The starting design was a 75-residue helical minibinder, set against a response regulatory domain-containing protein from Geomonas. All structures and outcomes here came from structure prediction rather than measurement, and real binding may differ.

Target: METSNRESGSLSLLLVEDDAEACTLVARALSMKFRQIRLLTAENGALGLELYQEHRPDIVLTDIKMPVMDGITMAGKIRELHDHAVICVLSAYCDAQEYRKQAEGLDVCHFLPKPVDYSTLFAAIDDCIATVAKRWS

Starting design: QRELVEALADYDPDTAVDIIFKLLDEFARRHGLNAFDYSSYSPERRRRLKEFRDFMDDFLEEVREEIERRKRRRR

The binder met the target with its second and third helices and the loop between them. On helix 2, F21 lay against the target's A29, M32, Y118 and F122, while D25 hydrogen-bonded to the target backbone at Y118 and S119. The loop placed F36 among hydrophobic side chains, and helix 3 formed salt bridges with the target's E21 and R28. Each mutant was built on and compared with the working design, the best one so far.

## Mutant 1: I20->M and F21->L

I20 had no lasting contact with the target, whereas F21 filled the patch around the target's M32 and Y118. The pair was computed to be unfavorable, and the binder could no longer be placed reliably. Leucine may cover that patch less well than a ring, although M20 could also be responsible.

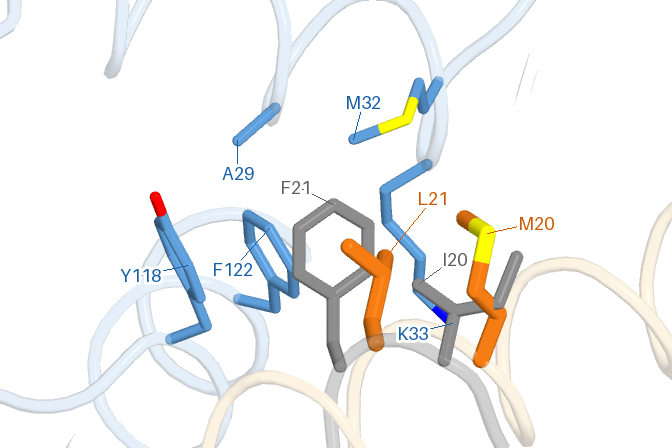
F21->L and I20->M near target A29, M32, K33, Y118 and F122, with old side chains gray, new ones orange and target residues blue. Here and below, any dashes link polar atoms that lie close in one sampled model; the description keeps to bonds found in a majority of the models.

## Mutant 2: K71->E

K71, late in helix 3, made no regular contact with the target. Reversing its charge was computed to be neutral. E71 formed a salt bridge with the target's R35, but exposed ion pairs compete with water and often add little.

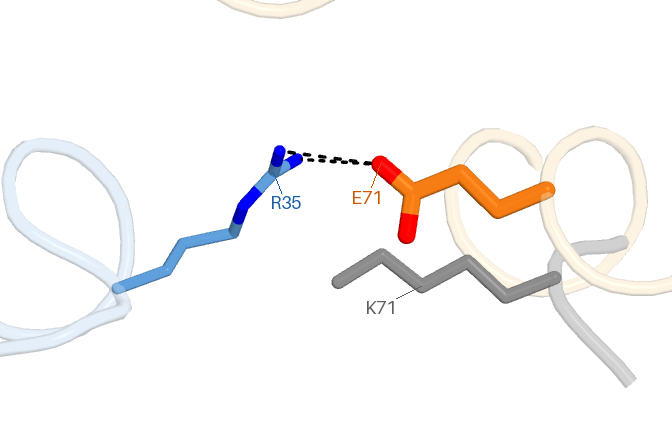
K71->E beside target R35.

## Mutant 3: E61->K

E61, also on helix 3, formed a salt bridge with the target's R28. The computed effect of lysine here was negligible. K61 lost that contact, perhaps tolerably because the binder's D57 also paired with R28.

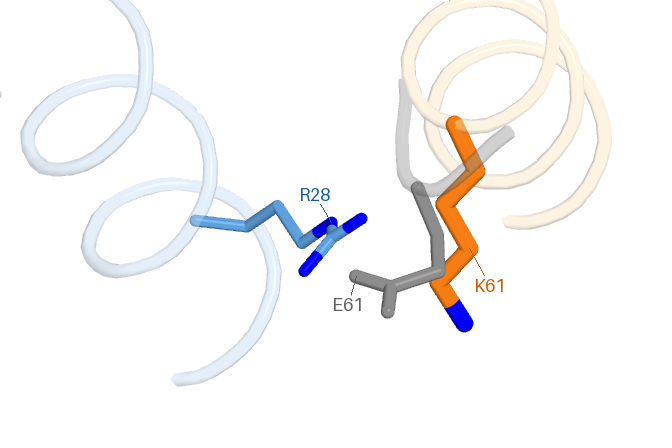
E61->K beside target R28.

## Mutant 4: L60->M

L60 rested against the target's M32 from helix 3. Methionine was computed to make no real difference. It kept the contact, suggesting that either hydrophobic side chain would serve.

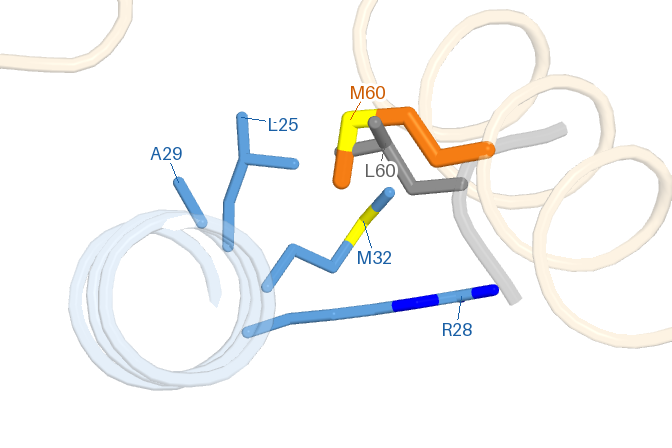
L60->M with target L25, R28, A29 and M32.

## Mutant 5: F36->L

From the loop, F36 touched the target's V26, V116, Y118 and L121. This mutant was computed to be on a par with the working design. L36 lost only Y118, so the ring appeared dispensable.

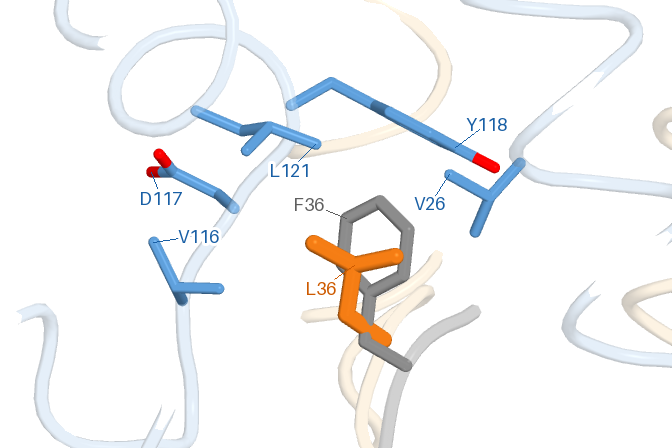
F36->L among target V26, V116, Y118 and L121.

## Mutant 6: D25->P

D25 lay against the target's D117 and Y118, hydrogen-bonding to the backbone of Y118 and S119 and to the S119 side chain. Proline was computed to be strongly unfavorable, and no dependable binding pose remained. Its side chain cannot make those bonds, and it probably distorted helix 2 as well.

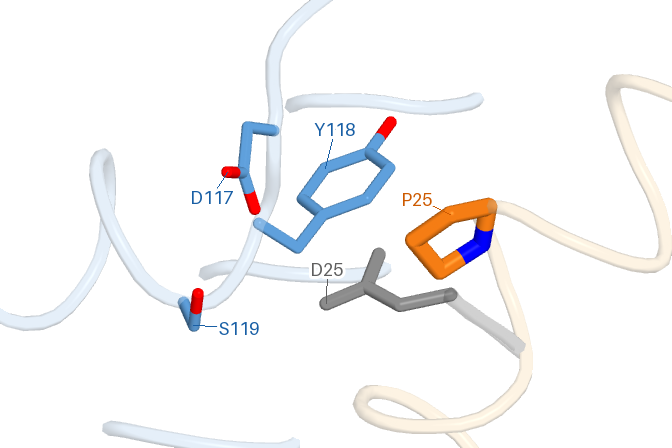
D25->P near target D117, Y118 and S119.

## Mutant 7: R53->H

R53 reached from helix 3 to the target's A22 and L25. Histidine was computed to be strongly favorable, and this mutant became the working design. H53 sat against the target's L25 and Y118 and hydrogen-bonded to the tyrosine. A compact ring with polar nitrogens seems to suit this spot, offering both close packing and a hydrogen bond. Other contacts shifted too, with the binder's Y38 reaching target L25 and its S39 reaching target D19.

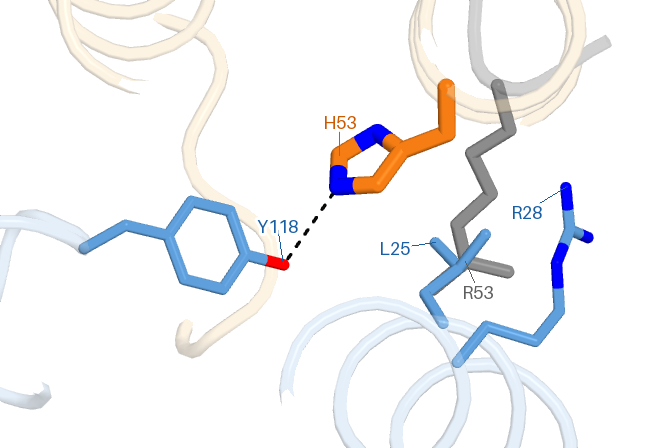
R53->H with target L25, R28 and Y118, the old binder overlaid on the new pose.

## Mutant 8: Y38->F and K50->I

Y38, in the loop, touched the target's E21, A22 and L25 and hydrogen-bonded to E21. K50, on helix 3, sat near the target's similarly charged R28. Together the mutations were computed to be neutral. F38 kept the ring contacts without the hydrogen bond, and I50 met target L25, so a small loss and gain may have cancelled.

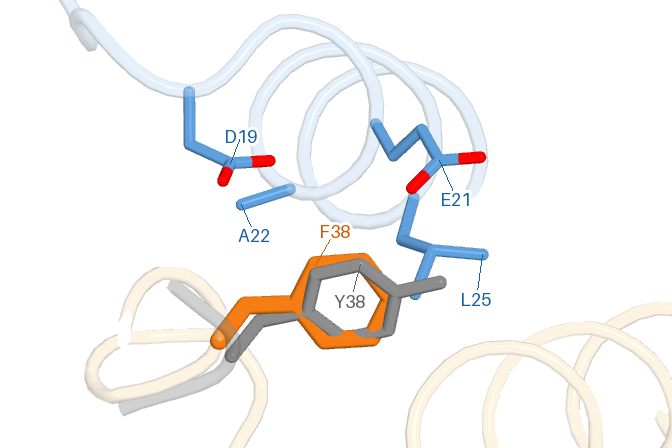
Y38->F with target D19, E21, A22 and L25.

## Mutant 9: N34->I and H53->D

N34 hydrogen-bonded from the loop to the backbone of target V116, and H53 engaged target L25 and Y118. The computed effect was strongly unfavorable, and the binder's position became uncertain. Isoleucine has no polar side-chain group, and aspartate would put a charge against a largely nonpolar surface. Either could explain the result.

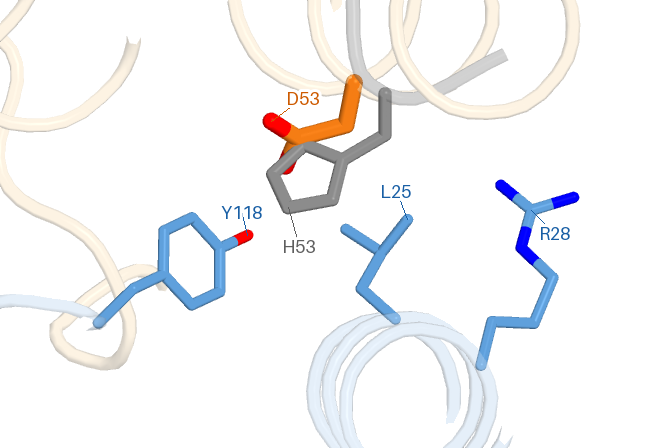
H53->D near target L25, R28 and Y118.

## Mutant 10: F21->W and D57->E

F21 occupied its hydrophobic patch, and D57 paired with the target's R28. Enlarging both was computed to be highly unfavorable. Yet W21 kept its neighbors and added target K33, while E57 kept the salt bridge and touched target M32. The binder's F36 did lose target V116, hinting that extra bulk disturbed the fit, but the contacts offered no clear explanation.

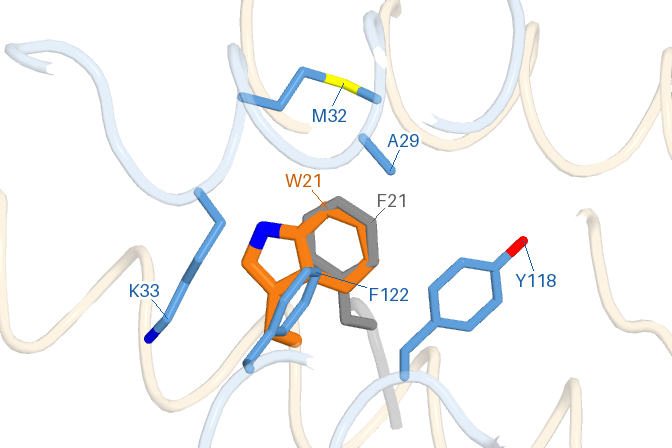
F21->W among target A29, M32, K33, Y118 and F122.

## Mutant 11: N34->Q

N34 tied the loop to the backbone of target V116. Lengthening it by one carbon was computed to be unfavorable. Q34 touched the target's P115 but lost the hydrogen bond, which probably depends on asparagine's shorter reach.

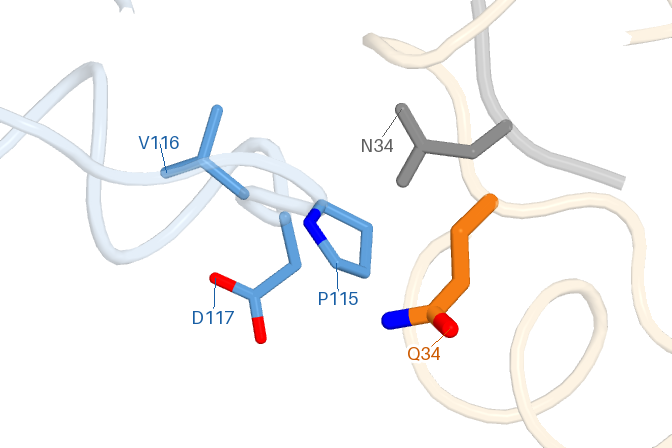
N34->Q beside target P115, V116 and D117.

## Mutant 12: D25->W

D25 still bonded to the target's Y118 and S119, despite lying near the negative charge of target D117. Tryptophan was computed to be very unfavorable, leaving no trustworthy pose. Tryptophan, unlike proline, fits in a helix, so the two results together point to a need for a small hydrogen-bond acceptor.

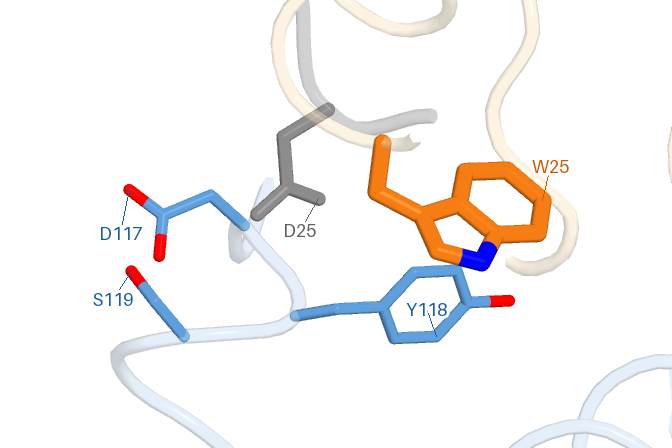
D25->W near target D117, Y118 and S119.

## Mutant 13: F36->S and S39->K

F36 now touched the target's V26, L90, K114, V116 and L121, and its backbone hydrogen-bonded to K114. Further along the loop, S39 rested on target D19. The pair was computed to be favorable and was carried forward.

S36 gave up the hydrophobic contacts but kept the bond to K114 and added one to the V116 backbone. K39 formed salt bridges with the target's E17, D18 and D63, although it also approached the positive K114. A cation in this acidic cluster is a plausible source of the gain, but neither mutation was tested alone.

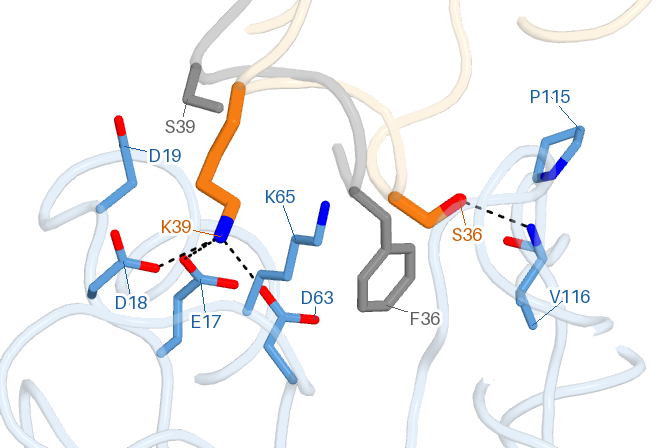
F36->S and S39->K with target E17, D18, D19, D63, K65, P115 and V116.

## Mutant 14: R46->S and D54->E

On helix 3, R46 formed a salt bridge with target D19, and D54 with target R28. This combination was computed to be strongly unfavorable. Neither new residue stayed in contact with the target, and the binder's Y38 lost its hydrogen bond to target E21. These ion pairs may have steadied the helix and neighboring loop, though their separate shares are unknown.

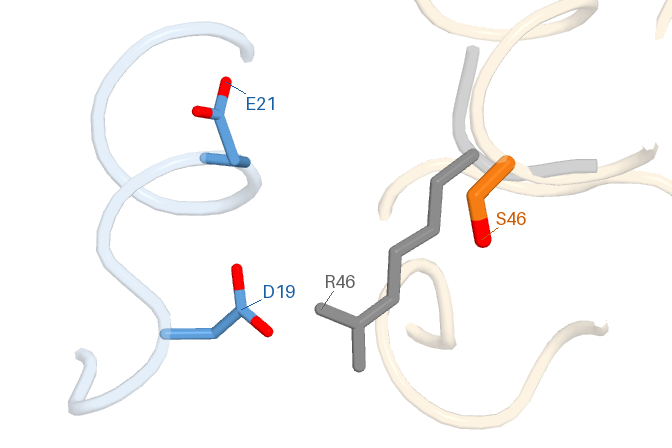
R46->S near target D19 and E21.

## Mutant 15: K39->R and H53->F

K39 sat in the target's acidic cluster, and H53 hydrogen-bonded to target Y118. The computed outcome was unfavorable by a wide margin. R39 kept the salt bridges but lost the close packing against target E17 and D19. F53 spread to target R28 and A29 but could not hydrogen-bond to Y118. That lost bond, a poorer fit for the broad arginine, or both may have outweighed the added contact.

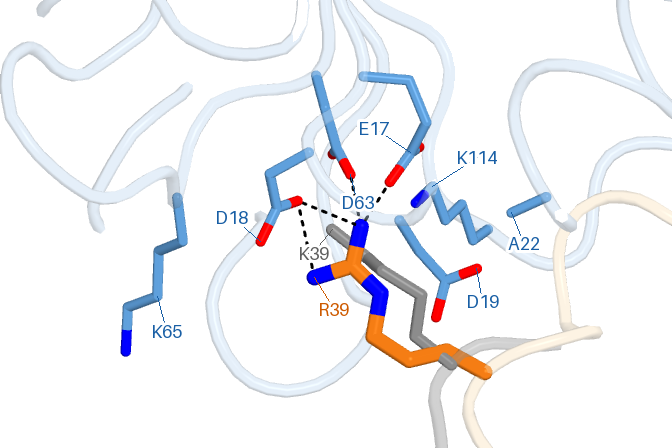
K39->R with target E17, D18, D19, D63 and K114.

## Mutant 16: R64->V

R64, on helix 3, hydrogen-bonded to the backbone of target M32 and lay against the likewise positive target R35. Valine was computed to be neither favorable nor unfavorable. V64 no longer reached the target, so relief from repulsion may have offset the lost bond.

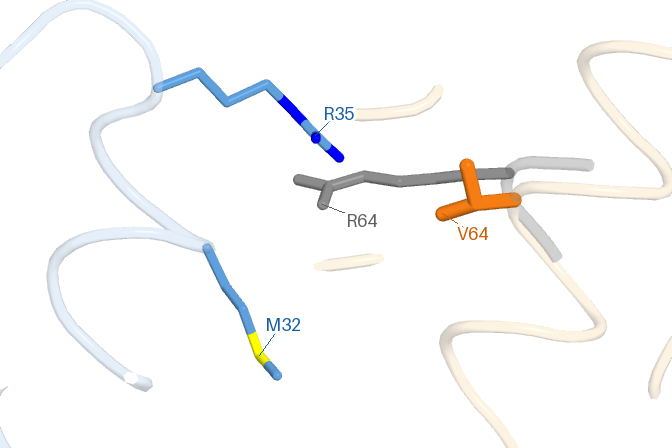
R64->V beside target M32 and R35.

## Mutant 17: L24->M

L24 leaned on the target's Y118 from helix 2. Methionine was computed to be favorable, and the working design took it on. M24 touched the same tyrosine, while the binder's D25 regained a side-chain hydrogen bond to target S119 and its Y38 reached target D19. The flexible chain may have let the helix settle better, though the S119 bond had also returned in unfavorable mutants.

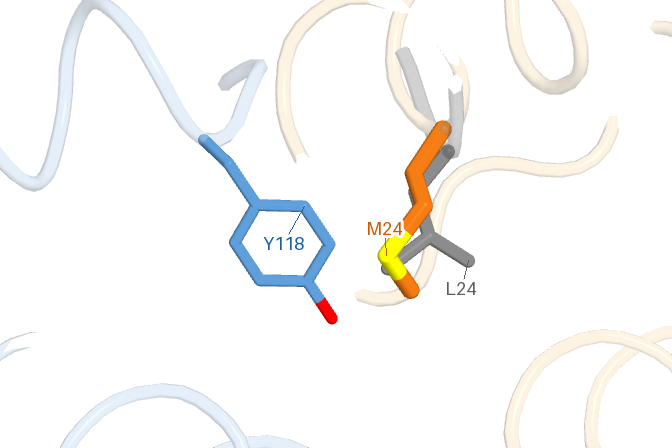
L24->M against target Y118.

## Mutant 18: F21->Y and A35->E

F21 remained against the target's A29, M32, Y118 and F122, and A35 in the loop only grazed Y118. These mutations were computed to be strongly unfavorable. Y21 kept the same neighbors and E35 made no lasting contact, while the binder's K50 lost a salt bridge with target E21. A hydroxyl in a hydrophobic patch, or an extra negative charge near an acidic surface, could have been the cost.

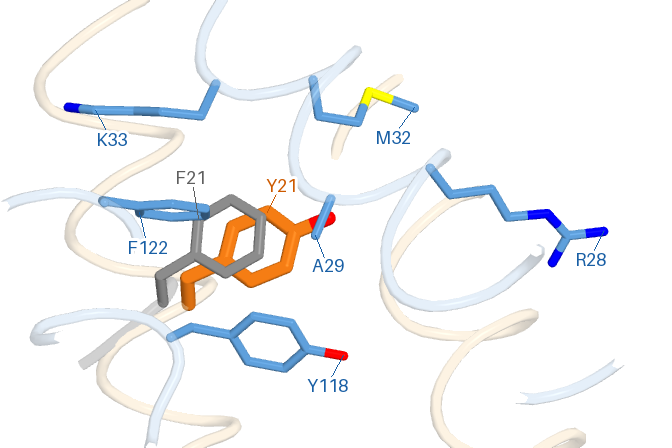
F21->Y among target A29, M32, Y118 and F122.

## Mutant 19: D37->L and Y38->F

In the loop, D37 just brushed the target's K114 and P115, and Y38 touched target D19, E21, A22 and L25, hydrogen-bonding to E21. The computed result was essentially unchanged. L37 settled against K114 and P115, and F38 kept the ring contacts, again suggesting that the hydroxyl was not essential.

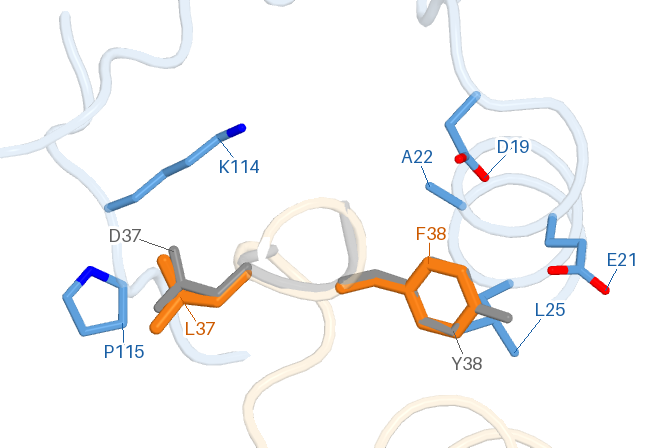
D37->L and Y38->F with target D19, E21, A22, L25, K114 and P115.

The best design overall was mutant 17, which carried L24->M, F36->S, S39->K and R53->H. It was computed to be far more favorable than the start, with a confidently predicted interface.

Final design: QRELVEALADYDPDTAVDIIFKLMDEFARRHGLNASDYKSYSPERRRRLKEFHDFMDDFLEEVREEIERRKRRRR

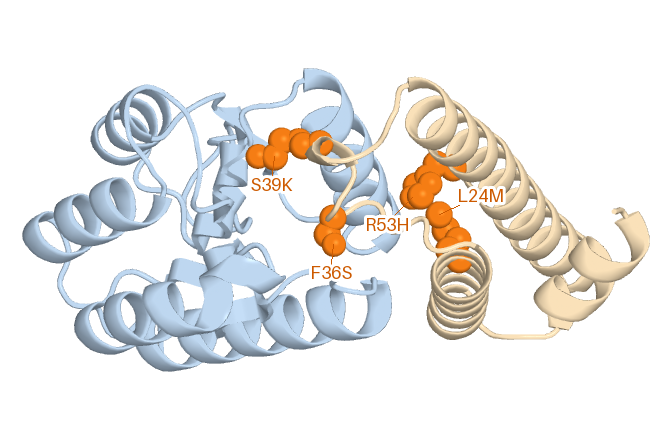
The final complex, with the target pale blue, the binder pale orange and the side chains changed from the start as orange spheres.

For this target, the predictions favor a hydrophobic center around its Y118. That means phenylalanine at binder position 21, methionine over leucine at 24, and histidine at 53, where it can both pack and hydrogen-bond. Every mutant that replaced F21 or H53 was unfavorable, though each also carried a second mutation.

Beside that center, the predictions favor short polar side chains that meet the target's backbone from V116 to S119: aspartate at binder position 25, asparagine at 34 and, paired with lysine at 39, serine at 36. That lysine complements the target's E17, D18 and D63. An aromatic ring at 38 covers target A22 and L25, and the binder's R46 and D54 appear worth keeping opposite target D19 and R28.

The changes to avoid are proline or bulk at 25, a longer side chain at 34, and probably any departure from phenylalanine at 21. Binder positions 60, 61, 64 and 71 tolerated the substitutions tried, and extra contacts alone did not reliably improve predicted binding.